The target is an ester cyclase from Pseudomonadota.

Target sequence: MRALDIIQRLHDLWNSGAIADIPLVYSPSFVAHMPKGWAQSTFEGHAGARAMLLRIRTAFPDWREEILDTIETANKVVTRYRSSGINTGPLDDVLPTGRKIVVEEISIYRVADGLVQEQWCLVDDLAFARQLGLLQ

Starting minibinder: ESERKKYIKKSLRESIAFLEELLDQAEERLEDLEGGDGDDDGERRAAAQRRYIRFLRINLRKTQQALEKLQ

Predicted starting complex, target first:
Amino acid sequence: MRALDIIQRLHDLWNSGAIADIPLVYSPSFVAHMPKGWAQSTFEGHAGARAMLLRIRTAFPDWREEILDTIETANKVVTRYRSSGINTGPLDDVLPTGRKIVVEEISIYRVADGLVQEQWCLVDDLAFARQLGLLQ
Amino acid sequence: ESERKKYIKKSLRESIAFLEELLDQAEERLEDLEGGDGDDDGERRAAAQRRYIRFLRINLRKTQQALEKLQ
């Protein structure tokens, strides 16, 4: 299975919120490096993947990711994608704002043995915070 | 393959326990929200909480089904 197909399944998982698919996509040794704007930015294993997914799906039950660009190398895949959702639930300790967000993200994934082993995610935290009304 | 099946089962069991705990917490929070004055903010939060509970229940059911298929 191509690394590209595995990353497509990862984005499908984030679009569905289907926690049962986590062990089919993520390595038990998975490590995530999420944006520094997150209250917790490092996550590990299947438990870490569950925590990341549910953090987002709690705040944005309608969360959607649309792949805009993909770059594949021998052991890494990079996606640039557009993420959107309406903030109807709490985000960490922040009460829901009712606002819609639309931001672009870039993630680098290391893929091996048919599973996602590591992820580095960057997002436009300024645009995210501004759209939620946390800045001005 | 047998090792892969073992860690998938382990992950699914952990996910079920995790979802059950989240559901208990979410249902308690809904009771608190429904016990308030019922102003516009309270009703909006209760509605969002009900959608979250539905998402968790659907996920729990599907995760249990996935585990059953492996046993």

Every structure and every effect on binding described here is computed, not measured.

## Design 1: L12Y

L12, on the binder's first helix, rests against target A20. L12Y is expected to improve binding by a large margin, and this design becomes the incumbent. The tyrosine still packs against A20, hydrogen bonds to its backbone and reaches target P23. The gain probably comes from pairing a ring, which suits a proline surface, with a hydroxyl that leucine lacks.

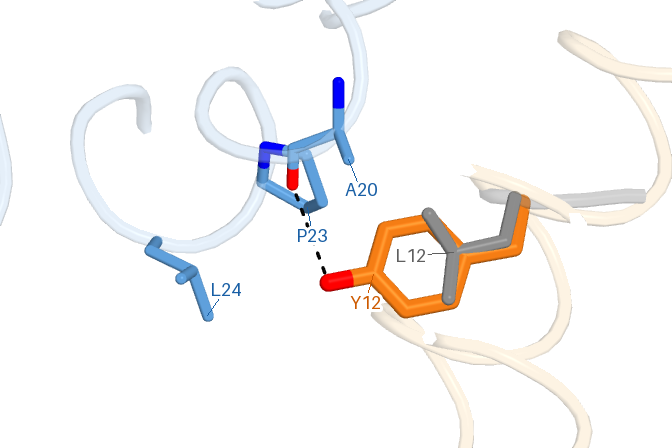
L12Y beside target A20, P23 and L24, with the old side chain gray, the new one orange and target residues blue. Throughout, dashed lines are the polar contacts of just the one model drawn; the discussion ignores those that don't recur across predictions.

## Design 2: R51Q

On the second helix, binder R51 hydrogen bonds to target T88. The model says R51Q leaves the interface about as strong as before, so R51 stays. Glutamine lies against target P61 instead, apparently an even trade.

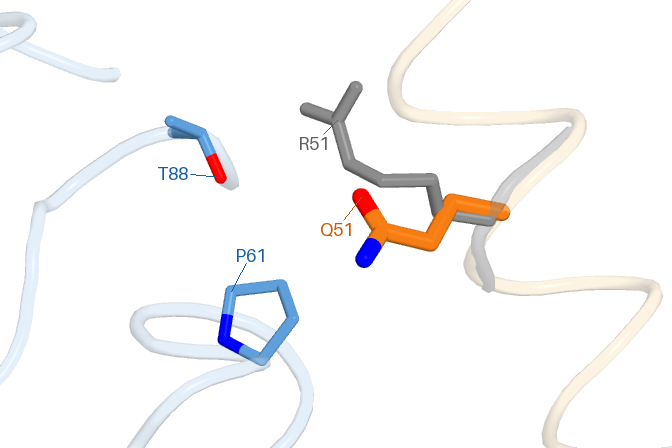
R51Q with target P61 and T88.

## Design 3: E14K/L22H

Both positions are on the first helix, where E14 grazes target R50 and L22 grazes target L54. Against the incumbent, E14K/L22H is predicted to give a poorer binder, and it is dropped. H22 packs against L54 and K14 stays marginal, while binder I8 loses contact with target L24. A lysine near arginine or a polar ring against leucine could each be costly, but the pair doesn't separate them.

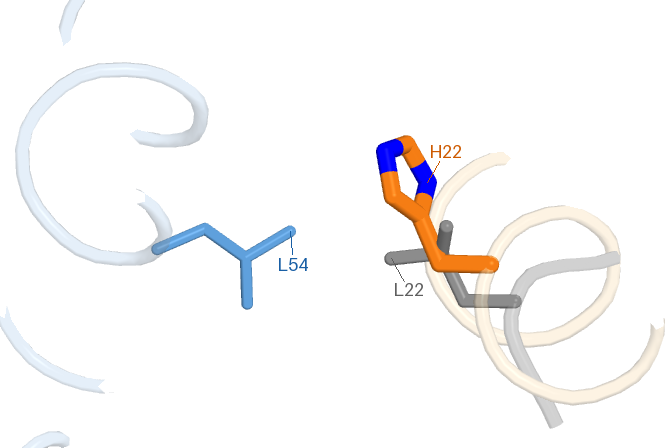
L22H with target L54.

## Design 4: A48N

Binder A48, on the second helix, only just reaches target T88. With A48N in the binder, predicted binding strengthens, and the substitution is kept. Asparagine packs against T88, and binder Y52 picks up a hydrogen bond to target T58. The longer side chain plausibly closes a gap and settles this part of the helix.

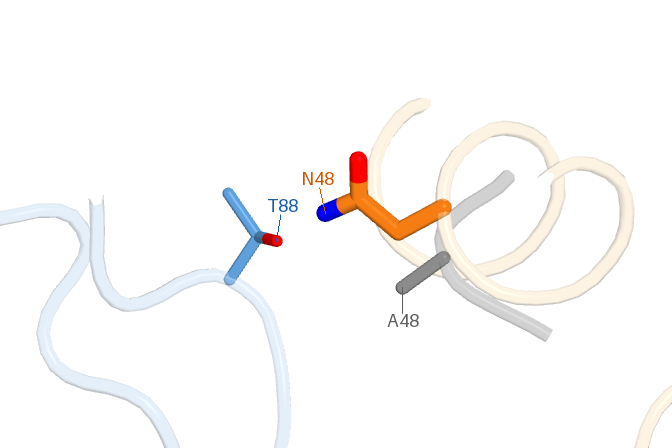
A48N with target T88.

## Design 5: F18V

F18, on the first helix, lies against target R50 and L54. F18V makes for a better binder in the model and joins the incumbent. Valine hardly touches either residue, but binder E14 now forms a salt bridge with R50, and binder L22 packs against L54. The bulky ring may have been keeping its neighbors from their partners.

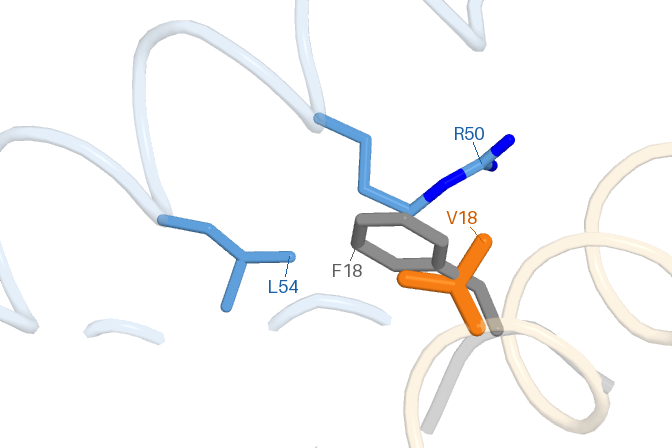
F18V with target R50 and L54.

## Design 6: Y7D

Early in the first helix, Y7 contacts target P28 and H46. The binder with Y7D is predicted to be comparable to the incumbent, which stays. Aspartate keeps only the P28 contact, suggesting that the ring's packing against H46 adds little.

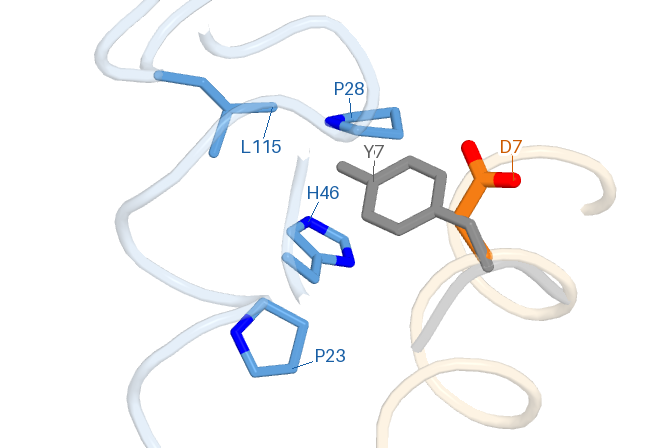
Y7D with target P23, P28, H46 and L115.

## Design 7: F55Y

F55, on the second helix, sits against target G17 and R57. F55Y is expected to leave binding about where it is, so it isn't adopted. Tyrosine keeps both contacts and hydrogen bonds to the G17 backbone. However, binder N59 loses its own bond to that backbone, and binder L19 comes off target I19, so the gains and losses probably cancel.

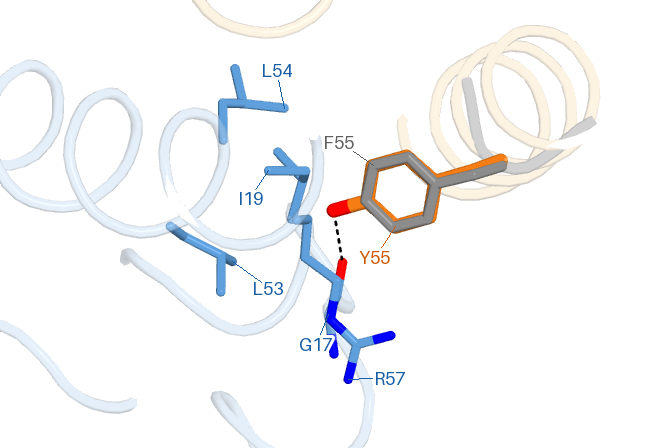
F55Y with target G17, I19, L53, L54 and R57.

## Design 8: Y52H/K62D

On the second helix, Y52 packs against target T58 and hydrogen bonds to it, while K62 has no lasting target contact. The model says Y52H/K62D strengthens the interface, and both substitutions carry forward. H52 keeps the packing without the hydrogen bond, and D62 finds no steady partner either. These contacts don't explain the gain, and this design alone can't assign it to either substitution.

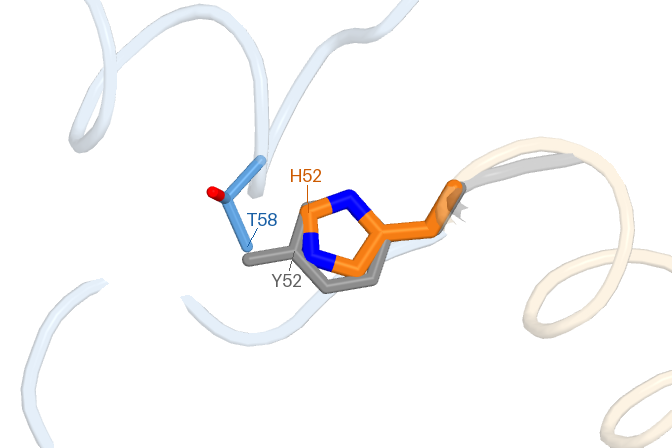
Y52H with target T58.

## Design 9: I8L/N59V

I8, on the first helix, touches target P23. N59, on the second, hydrogen bonds to the backbone of target G17 and I19 and packs against I19. Compared with the incumbent, I8L/N59V is predicted to bind far more poorly and is rejected. The model can't place this binder reliably, so there are no new contacts to read. Valine's side chain cannot form hydrogen bonds, making N59V the likelier cause, though I8L may contribute.

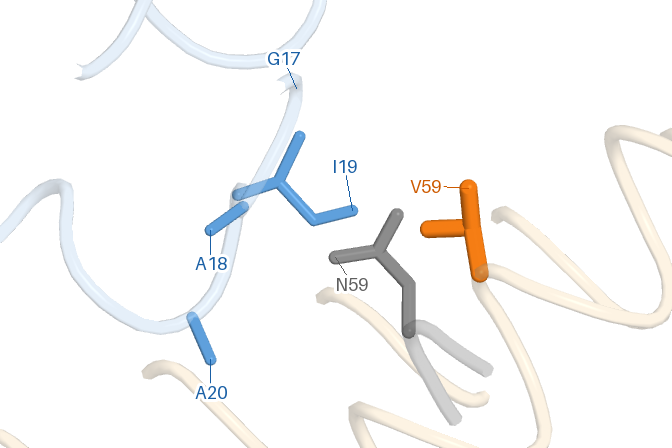
N59V with target G17, A18, I19 and A20.

## Design 10: S15E

S15, on the first helix, touches target R50 and hydrogen bonds to it. Putting S15E in the binder sharply weakens predicted binding, so serine stays. Glutamate forms a salt bridge with R50 and touches target I19, while binder V18 and F55 gain packing against R50 and L54, respectively. But binder I8, S11 and L19 lose their packing against target P23, H46 and I19. The longer side chain seems to unseat the first helix, which outweighs an attractive charge pair.

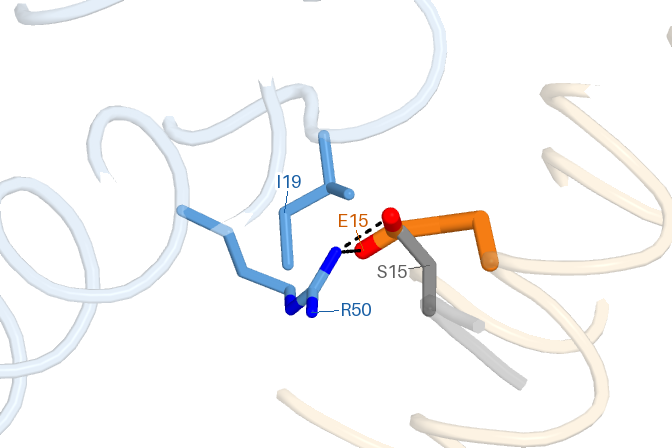
S15E with target I19 and R50.

## Design 11: A66G

Late in the second helix, A66 brushes target A20. A66G makes for an essentially unchanged binder in the prediction and isn't kept. Glycine has no steady target contact, so the alanine methyl probably contributes little.

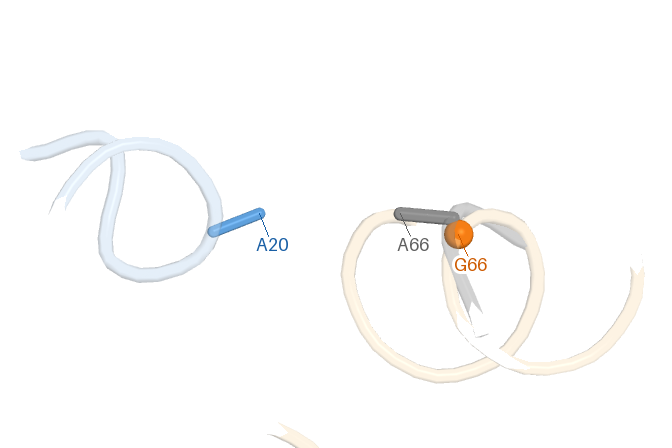
A66G with target A20.

## Design 12: H52Y/A66V

Binder H52 rests on target T58, and binder A66 is at the edge of contact with A20. The binder with H52Y/A66V is predicted to be weaker than the incumbent and is set aside. Y52 recovers its hydrogen bond to T58, and V66 remains marginal. Binder S11 gains a hydrogen bond to target H46 and F55 reaches L54, but binder S11, L19 and R51 lose packing against P23, I19 and P61. Together with design 8, this hints that histidine suits position 52 better, although both comparisons include a second substitution.

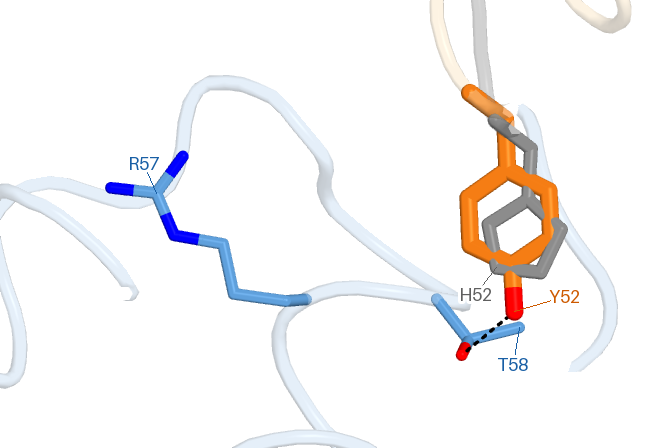
H52Y with target R57 and T58.

## Design 13: S15T

Binder S15 meets target R50 through packing and a hydrogen bond. S15T is expected to leave binding much as it is, and the incumbent stands. Threonine preserves both interactions and touches target I19, which binder L19 lets go. Unlike glutamate, it is presumably small enough to fit.

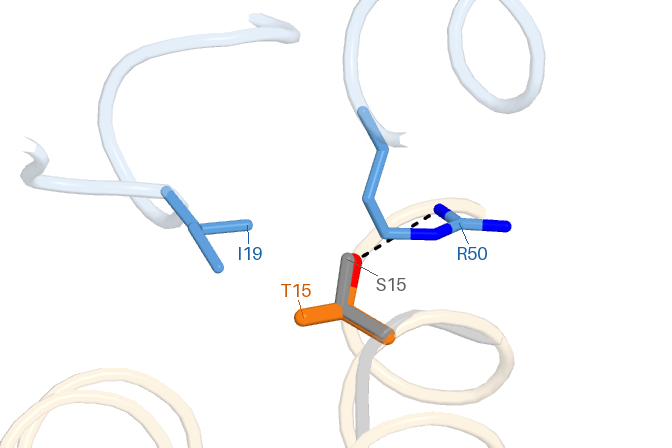
S15T with target I19 and R50.

## Design 14: H52N/N59L

Binder H52 contacts target T58, and binder N59 holds the backbone of G17 and I19. The model says H52N/N59L greatly weakens the interface, so neither is kept. No trustworthy pose emerges. As in design 9, a nonpolar residue replaces N59, which points to the lost backbone hydrogen bonds without clearing H52N.

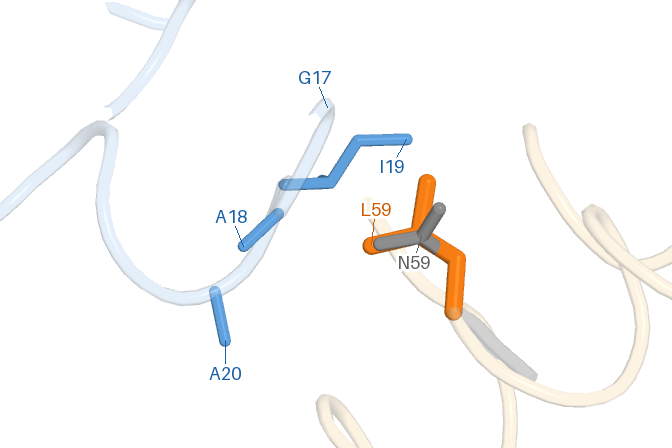
N59L laid onto the earlier design's pose, with target G17, A18, I19 and A20.

## Design 15: I8Y

Binder I8 packs against target P23. Relative to the incumbent, I8Y is predicted to give a poorer binder and is discarded. Tyrosine hydrogen bonds to the P23 backbone and packs against P23 and H46. Binder S11 gains a bond to H46 and F55 reaches L54, but S11 slips off P23 and binder L19 off target I19. The ring may win its contacts at the expense of the helix's overall fit.

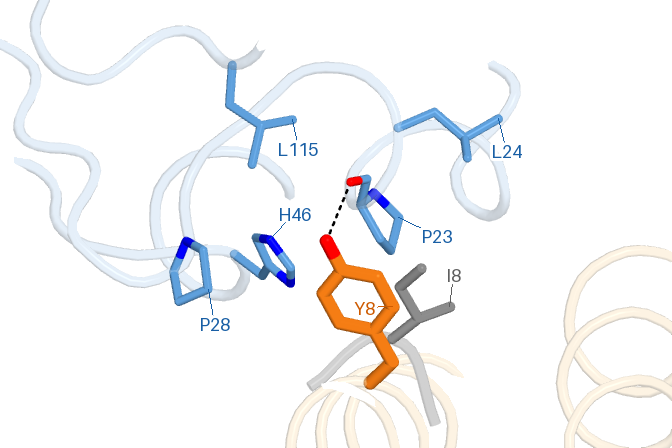
I8Y with target P23, L24, P28, H46 and L115.

## Design 16: H52N/N59D

In the incumbent, H52 still lies on target T58, and N59 bonds to the backbone of G17 and I19. With H52N/N59D in the binder, predicted binding weakens, and the pair is dropped. N52 has no steady contact, while D59 packs against target A18 and I19 and bonds to the backbone of I19 and A20.

The pose shifts: binder R4 reaches target P28, and Y7 and S11 bond to H46, but I8 and S11 leave P23 and Y12 loses its bond to A20. Aspartate accepts hydrogen bonds but cannot donate them as asparagine does, which may drive the shift, though H52N could also matter.

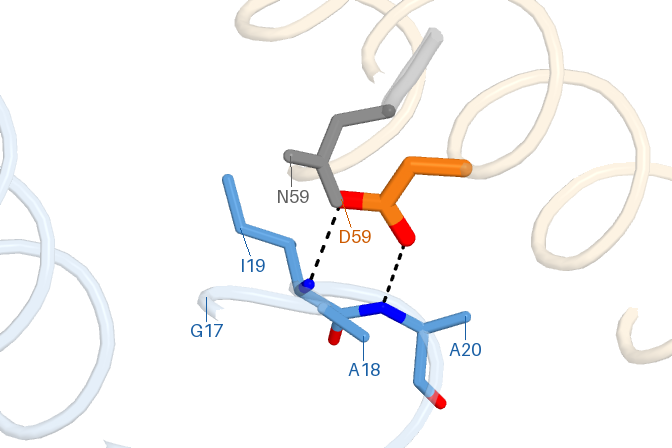
N59D with target G17, A18, I19 and A20.

## The final design and what the target favors

The best overall is design 8, carrying L12Y/F18V/A48N/Y52H/K62D. It is predicted to bind far better than the starting binder, with a confidently modelled interface.

Final sequence: ESERKKYIKKSYRESIAVLEELLDQAEERLEDLEGGDGDDDGERRAANQRRHIRFLRINLRDTQQALEKLQ

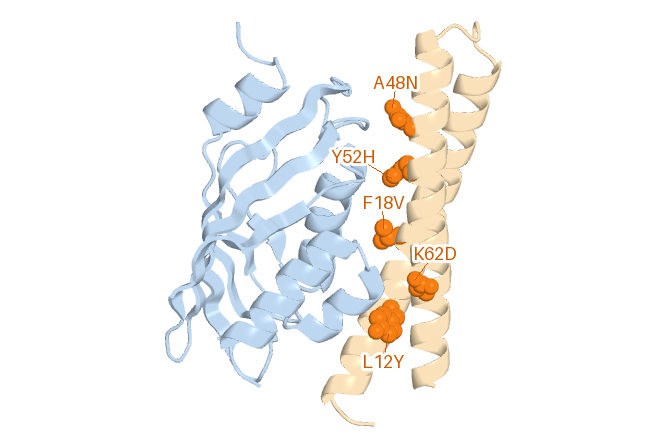
The final complex, with the target pale blue, the binder pale orange and side chains that differ from the start as orange spheres.

On the binder's first helix, the predictions favor tyrosine at 12 to engage target A20 and P23, and a small hydroxyl residue at 15 facing R50. They prefer compact valine to phenylalanine at 18, with E14 pairing with R50 and L22 resting on L54.

On the second helix, they favor asparagine at 48 against target T88 and accept phenylalanine or tyrosine at 55 against G17 and R57. Asparagine at 59, bonded to the G17 and I19 backbone, and histidine at 52 against T58 also look preferred, though that evidence comes from paired substitutions. Positions 7, 51 and 66 tolerate the single substitutions tried.

The predictions argue against glutamate at 15, tyrosine at 8 and, probably, nonpolar residues at 59. An added hydrogen bond or salt bridge doesn't appear to pay when it costs the first helix its existing packing against target I19 and P23.